Swapping side chains on a minibinder for a DUF4279 protein

The target, a DUF4279 domain-containing protein from Planctomycetia: MGLTVYYYSTRPLAPAEADTIRRAAEVANEGRTWLGCEPVHFFPSDPVGHLLGGSKANLQPHPDDAASAARSELPDGTTRDMLDVLCQLSRDHAIDWALSHDYNTDLGFIRAGVCDGDVLAQIEAFADLGDALGDDALGDFDLE

The starting binder, 66 residues long: SKSVKDMTPRELFEELDFQIRELLHVEGLSAKETKAKMLEKFGKYFSGKAYKALELVIEFMIKENQ

This is the structural model for those sequences.
């Protein structure tokens, strides 16, 4: 089980500006397997024009998927790489991202291309603890 | 009354947040005292890397609630 990180533009965007950012994200995602984290992906525009997206961090990918990704010989896309794409979009398009995750904790911001300093560590800690519980049961205290 | 082992991740995170807020704001404990009490109460359910993750989550939640 992974942890989804959500990113929401702090200002509304004109449709053409939003389209430009969506295409810039697609370009920035190129060249990676995105096994360790989903790439930057935006949901369909909401009525008020903000961009909202979500990327699932996958800190312990399934071995079959890891073997398949290794065959591609592309570098992996990690949670850090996903955050770096958001930082690049923030610098290049003068937008800020408000960050959150599945468990209703305000994670912080990306402003002027700079991510708040403990965002990655927070993502990793919450994902690790959530994985220790599992969705269907935590049956045992000897987690490995 | 629900055991930690029967909680979903969402239920655990909500319970941690609730108890941290009680300790900080109703009982008036310091961040250090709050962390110690939370680990005393919840730490026995986790070991190894999961215990370290619990410790970090508690630290981040305390910081967020101050």
């Amino acid at each position: 089980m992974g942890l989804t990180v959500y990113y929401y533009s702090t200002r509304p965007l004109a449709p053409a500006e939003a389209d430009t950012i969506r295409r810039a994200a697609e370009v920035a995602n190129e060249g990676r397997t995105w096994l360790g984290c989903e790439p930057v992906h935006f949901f369909p525009s909401d009525p008020v024009g903000h961009l909202l997206g979500g990327s699932k961090a996958n800190l312990q990918p399934h071995p079959d998927d890891a073997a398949s990704a290794a065959r591609s010989e592309l570098p992996d896309g990690t949670t850090r790489d996903m955050l770096d794409v958001l930082c690049q979009l923030s610098r290049d398009h003068a937008i800020d991202w408000a960050l959150s995750h599945d468990y209703n904790t305000d994670l912080g911001f990306i402003r002027a291309g700079v991510c708040d300093g403990d965002v990655l560590a927070q993502i990793e800690a919450f994902a690790d603890l959530g994985d220790a519980l599992g969705d269907d049961a935590l049956g045992d205290f000897d987690l490995e | 009354s629900k055991s930690v082992k029967d909680m979903t991740p969402r239920e655990l995170f909500e319970e941690l947040d609730f108890q941290i807020r009680e300790l900080l704001h109703v009982e008036g404990l310091s961040a250090k005292e709050t962390k110690a009490k939370m680990l005393e109460k919840f730490g026995k359910y986790f070991s190894g890397k999961a215990y370290k993750a619990l410790e970090l989550v508690i630290e981040f939640m305390i910081k967020e609630n101050q």

The site is a helical stretch of the target from Ala121 to Leu133, with the greasy side chains of Phe126 and Leu129 at its centre and loops carrying Tyr103, Asn104, Asp106 and Asp118 alongside. The binder meets it mainly with its first and third helices. Residues numbered above 100 always belong to the target, and the rest to the binder unless stated. All structures and changes in binding here come from calculation, not experiment. Each design is compared with the parent sequence, the best one so far.

How is the predicted favourability of binding affected by asparagine in place of Thr8, a loop residue that grazes Leu133? It is essentially unaffected, and the parent sequence stays. Asparagine grazes the same leucine, so one small polar group at the rim seems as good as the other.

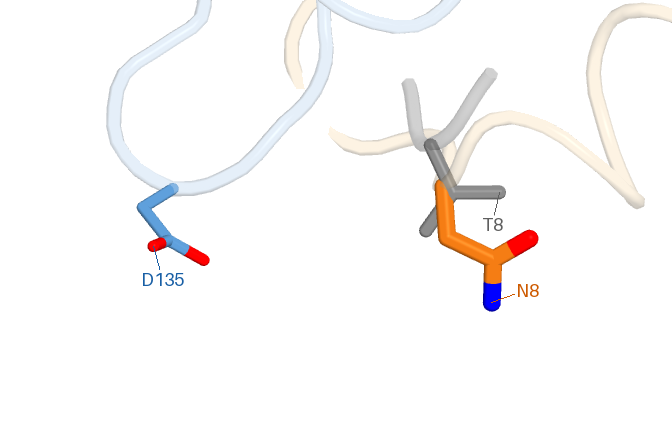
Asparagine in place of Thr8 near the target's Asp135, with the old side chain gray, the new one orange and the target blue. These views use one predicted model apiece and draw its polar contacts as dashes; the description keeps to bonds found in a majority of the models.

Is the binder predicted to bind better or worse with glutamate in place of Lys5, alanine in place of Pro9 and lysine in place of Glu64? Lys5 brushes Leu138, Pro9 rests on the target's Met1, Gly130 and Leu133, and Glu64 hydrogen-bonds to the backbone of Asp106, close to its like charge. Better, the model says, and this becomes the parent sequence. Glu5 has no lasting contact, Lys64 skims Asn104, and Ala9 lies against Asp135, bonding to it through a backbone NH that proline lacks. That bond or relief from charge repulsion may help, but the three swaps cannot be separated.

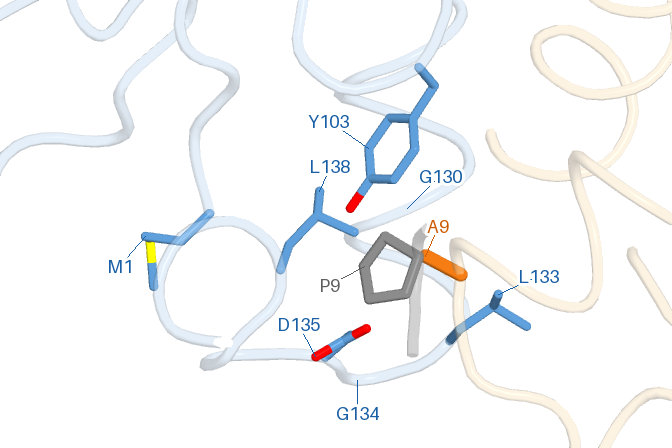
Alanine in place of Pro9, with the target's Met1, Gly130, Leu133 and Asp135.

Could tryptophan in place of both Thr8 and Phe46, with aspartate in place of Arg10, cost the binder some of its modelled grip? Thr8 grazes Leu133 and Asp135, Arg10 leans on Tyr103, and Phe46 covers Leu129, Ala132 and Leu133. Yes, the predicted grip loosens. The binder shifts, with Trp8 on Leu138 and Trp46 on Leu129, Leu133 and Phe141, while Asp10 hardly reaches Tyr103. The added bulk may displace the binder, or the short aspartate may be a poor partner for the tyrosine ring.

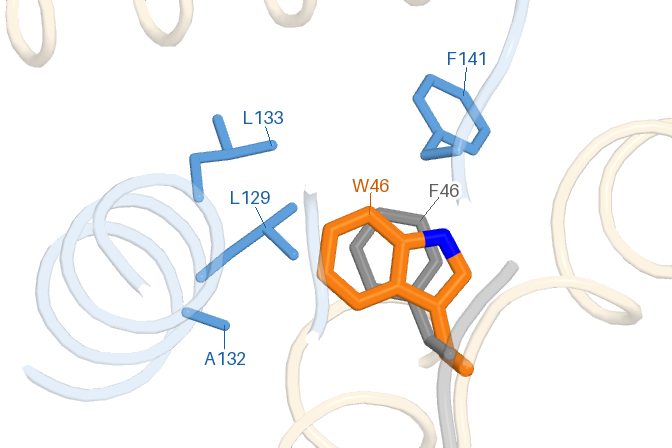
Tryptophan in place of Phe46 by Leu129, Ala132, Leu133 and Phe141, with the old binder laid onto the new pose.

In the model, does arginine in place of Asp17, which has no steady contact with the target, tighten or loosen the complex? It tightens it, and the swap joins the parent sequence. Arg17 only brushes Tyr103, while Lys64 now hydrogen-bonds to the backbone of Asp106. So light a touch explains little, but trading a negative charge for a positive one plausibly suits this acidic target.

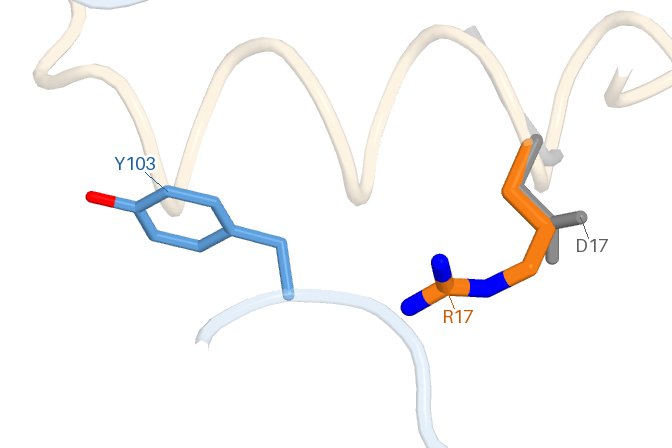
Arginine in place of Asp17, with Tyr103.

Is phenylalanine in place of both Arg17 and Ala53, with tyrosine in place of Lys64, expected to increase affinity? Besides the contacts just described for Arg17 and Lys64, Ala53 sits against Asp128 and Leu129. No; a large decrease is expected. The model cannot place this binder reliably, so there are no contacts to read. A ring may not fit where alanine did, and two positive charges are also gone.

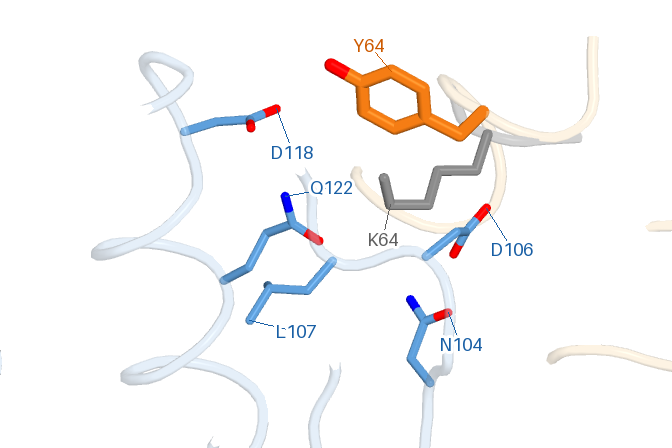
Tyrosine in place of Lys64 near Asn104, Asp106 and Gln122, with the variant laid onto the earlier design's pose.

What happens to the computed favourability of binding with asparagine in place of Phe60, whose ring lies across Asp118, Ala121 and Gln122? It goes down sharply. Asn60 keeps only Gln122, and a new salt bridge from Lys64 to Asp106 does not make up the loss. The small amide probably cannot cover the surface that the broad, nonpolar ring does.

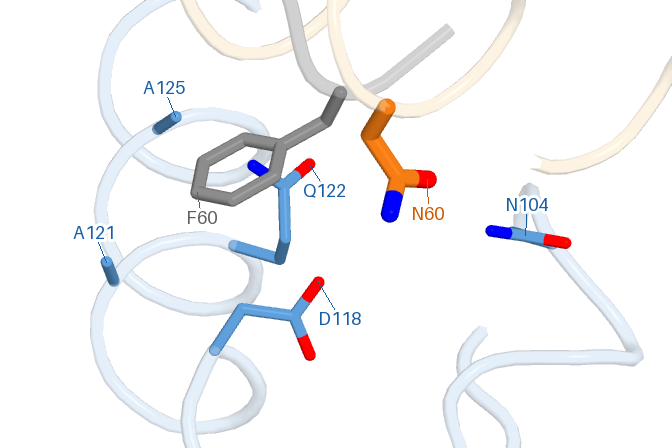
Asparagine in place of Phe60, with Asp118, Ala121 and Gln122.

Would predicted binding be better or worse with arginine in place of Lys49, phenylalanine in place of Leu56 and tyrosine in place of Phe60? Lys49 forms a salt bridge with Asp128, Leu56 rests on Ala125, and Phe60 spans Asp118, Ala121 and Gln122. Much worse, by prediction. Arg49 keeps the bridge and Phe56 spreads onto Ala121 and Gln122. Tyr60 turns toward Phe126 and hydrogen-bonds to Asn104, Gln122 and the Asp106 backbone, while Lys63 loses its salt bridge to Asp118. The new bonds may not repay the cost of pulling polar groups out of water, though no single swap can be blamed.

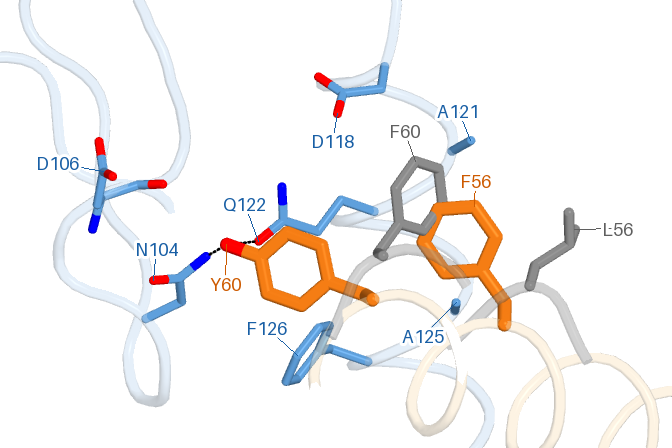
Tyrosine in place of Phe60 and phenylalanine in place of Leu56, with Asn104, Asp106, Ala121, Gln122 and Ala125.

Might the computed grip suffer with histidine in place of Leu56, tyrosine in place of Phe60 and glutamate in place of Met61? The old residues cover Ala125, the patch around Ala121, and Phe126, respectively. Yes, the modelled grip loosens greatly. His56 stays on Ala125 and Tyr60 again bonds to Gln122 and the Asp106 backbone, but Glu61 scarcely meets Asn104 and Phe126. All three swaps add polarity to a face that seems to favor nonpolar side chains.

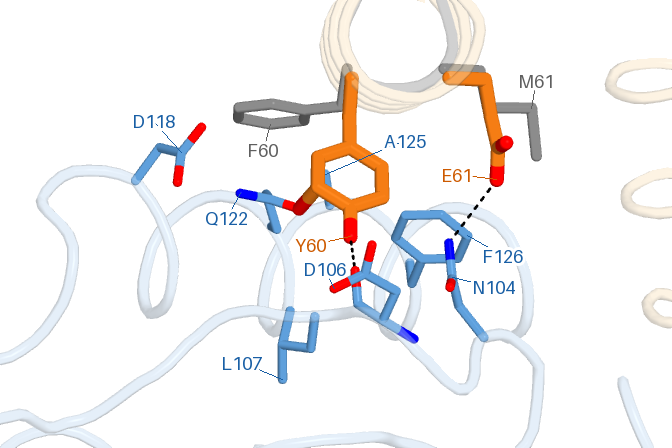
Tyrosine in place of Phe60 and glutamate in place of Met61, with Asn104, Asp106, Gln122 and Phe126.

Does the computed complex tighten or loosen with methionine in place of Phe13, tyrosine in place of Phe46 and isoleucine in place of Leu54? All three old residues touch Leu129; Phe13 also meets Tyr103 and Phe126, and Phe46 meets Leu133. It loosens considerably. Met13 and Ile54 keep the same partners, but Tyr46 leaves Leu129, and Lys49 parts from Asp128. Even mild swaps, taken together, appear to upset the fit around Leu129.

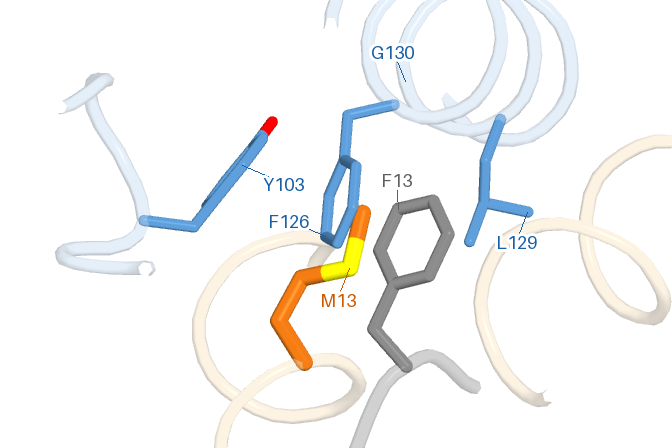
Methionine in place of Phe13, with Tyr103, Phe126 and Leu129.

Should we expect higher affinity with proline in place of Phe60, the ring over Asp118, Ala121 and Gln122? No; a steep drop is expected. Pro60 only grazes Gln122, and the bridge from Lys63 to Asp118 disappears. As with asparagine, the ring's coverage is lost, and proline may also distort the third helix.

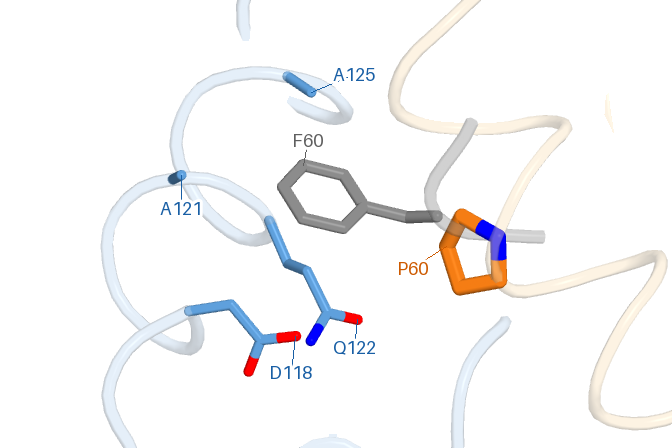
Proline in place of Phe60, with Asp118, Ala121 and Gln122.

How does the predicted favourability respond to tyrosine in place of Arg10, tryptophan in place of Leu12 and methionine in place of Phe13? Arg10 leans on Tyr103 and bonds to the Asp142 backbone, Leu12 touches Leu129 and Leu133, and Phe13 meets Tyr103, Phe126 and Leu129. It is about the same, so the parent sequence stands. The binder shifts, Tyr10 stays on Tyr103, Met13 keeps its partners, and Trp12 reaches Leu133, Leu138, Phe141 and Leu143. Gains there may offset losses elsewhere. Methionine at 13 is evidently tolerable in some settings.

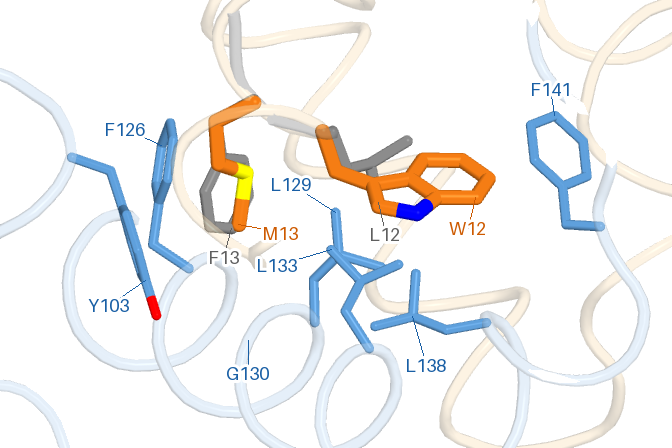
Methionine in place of Phe13 and tryptophan in place of Leu12 by Phe126, Leu129, Leu133 and Phe141, with the old binder laid onto the new pose.

Would the binder be expected to do better or worse with asparagine in place of Lys64, which hydrogen-bonds to the Asp106 backbone? Worse, according to the model. Asn64 bonds to Gln122 instead. The shorter, neutral side chain probably serves the loop around Asp106 less well.

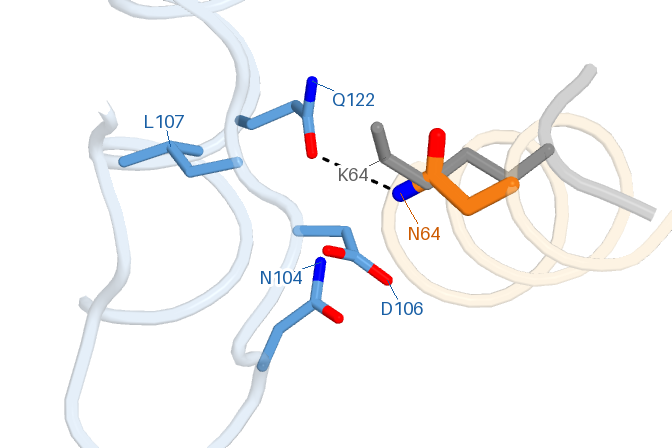
Asparagine in place of Lys64, with Asn104, Asp106 and Gln122.

Could valine in place of Ala9, lysine in place of Phe13 and tyrosine in place of Lys64 weaken the modelled grip? In the current parent sequence Ala9 skims Tyr103, Gly130 and Leu133, Phe13 sits among Tyr103, Phe126 and Leu129, and Lys64 bonds to Asp106. Yes, the predicted grip loosens drastically, and no trustworthy arrangement emerges. Burying a charge at 13 is a likely cause, although Tyr64 also appears in the earlier design that could not be placed.

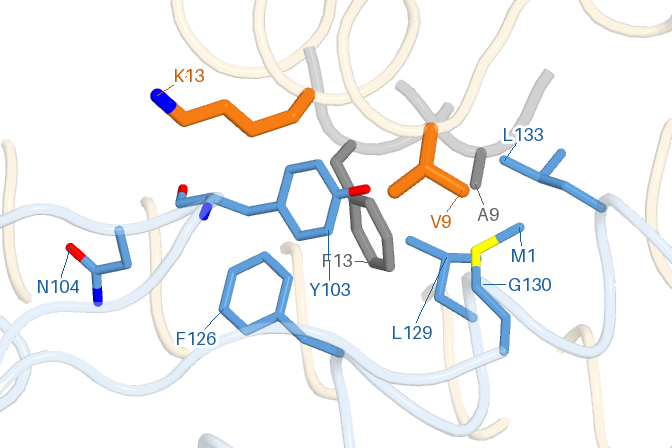
Valine in place of Ala9 and lysine in place of Phe13, with Tyr103, Phe126, Leu129 and Leu133.

In the model, is the complex tighter or looser with lysine in place of Glu5, proline in place of Ala9 and glutamate in place of Lys64? These restore the starting residues where Glu5 has no steady partner, Ala9 touches lightly and Lys64 bonds to Asp106. Neither; it is about unchanged, and the parent sequence is kept. Lys5 lies on Leu143, Pro9 on Gly130 and Leu133, and Glu64 skims Asn104. With Arg17 present, the earlier trio seems to matter little as a set, perhaps because packing at 5 and 9 offsets the bond lost at 64.

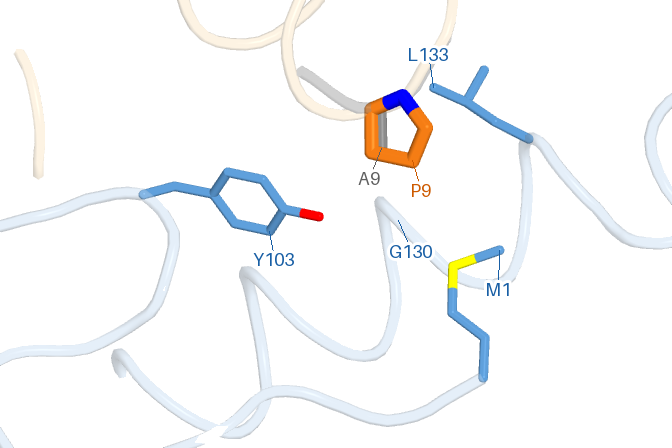
Proline in place of Ala9 by the target's Met1, Tyr103, Gly130 and Leu133, with the old binder laid onto the new pose.

Is serine in place of Lys64, the partner of the Asp106 backbone, expected to raise affinity? No; a decrease is expected. Ser64 makes only glancing contact with Asn104 and Asp106. Like asparagine, it probably lacks the reach or the charge to replace lysine when nothing else changes.

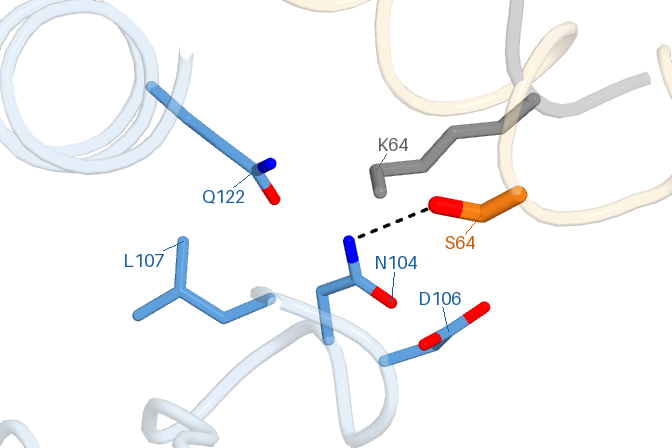
Serine in place of Lys64, with Asn104, Asp106 and Gln122.

How is the computed favourability affected by lysine in place of Leu12, which rests on Leu129 and Leu133? It hardly moves, and the swap is not kept. The binder shifts so that Lys12 lies along Leu133 and Phe141 and bonds to the Leu133 backbone, while Phe13 gains Gly130 and Leu133. As with tryptophan, there seems to be room here for a long side chain to find other partners.

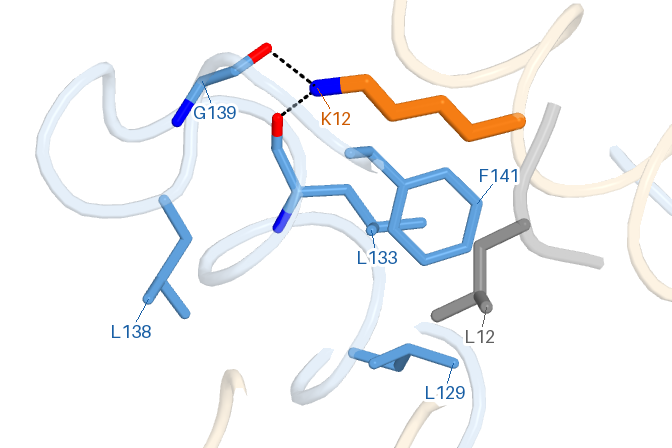
Lysine in place of Leu12, with Leu129, Leu133 and Phe141.

Would computed binding improve or worsen with methionine in place of Arg10, leucine in place of Phe13 and tyrosine in place of Ala50? Arg10 engages Tyr103 and Asp142, Phe13 meets Tyr103, Phe126 and Leu129, and Ala50 grazes Leu129 and Ala132. It is predicted to be far worse. Met10 keeps only Tyr103, Leu13 loses Leu129, and Tyr50 presses on Asp128, Asp131 and Ala132. Lys49 lets go of Asp128, and Phe60 of Asp118. The tyrosine may wedge the third helix away while leucine underfills the centre.

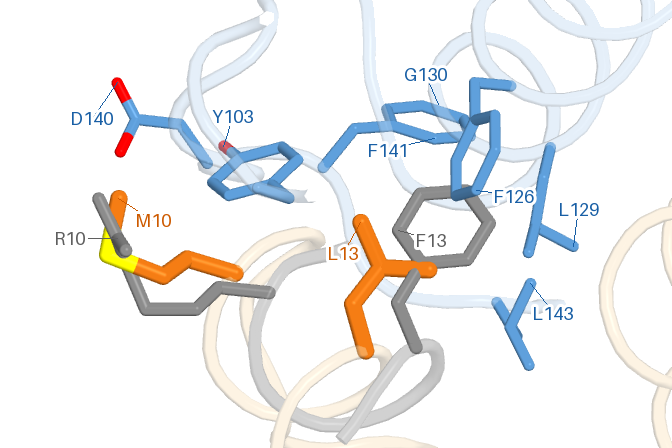
Leucine in place of Phe13 and methionine in place of Arg10, with Tyr103, Phe126 and Leu129.

The best design overall carries Glu5, Ala9, Arg17 and Lys64, and is predicted to bind far better than the start, with a confidently modelled interface: SKSVEDMTARELFEELRFQIRELLHVEGLSAKETKAKMLEKFGKYFSGKAYKALELVIEFMIKKNQ

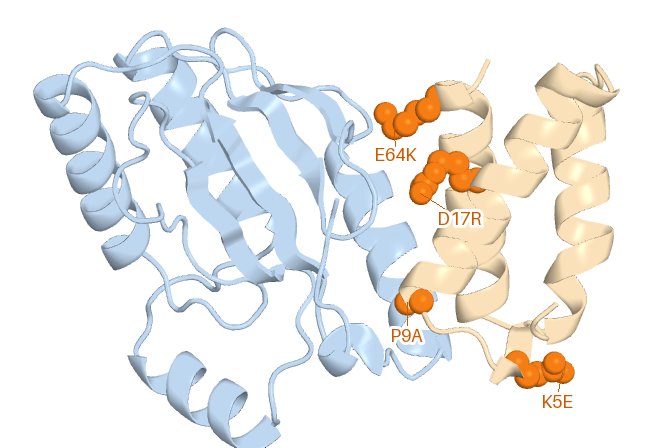
The final complex, with the target pale blue, the binder pale orange and the side chains that differ from the start as orange spheres.

For this target, the predictions favor a nonpolar face over Ala125, Phe126, Leu129 and Leu133, supplied by Leu12, Phe13, Phe46, Ala53, Leu54, Leu56, Val57 and Met61. The clearest preference is for phenylalanine at 60, since asparagine and proline each cost heavily alone and both designs with tyrosine fare badly. Position 12 is more forgiving, and 13 accepts methionine in one setting.

Around that face, they favor long, positive side chains: Lys49 for Asp128, Lys63 for Asp118, Lys64 for the Asp106 loop, and arginine at 10 and 17 near Tyr103. Single swaps support Arg17 over aspartate and Lys64 over short neutral residues. On the weaker evidence of combined swaps, they argue against charges at 13 or 61, bulky rings at 50 or 53, and trading a close nonpolar fit for extra hydrogen bonds.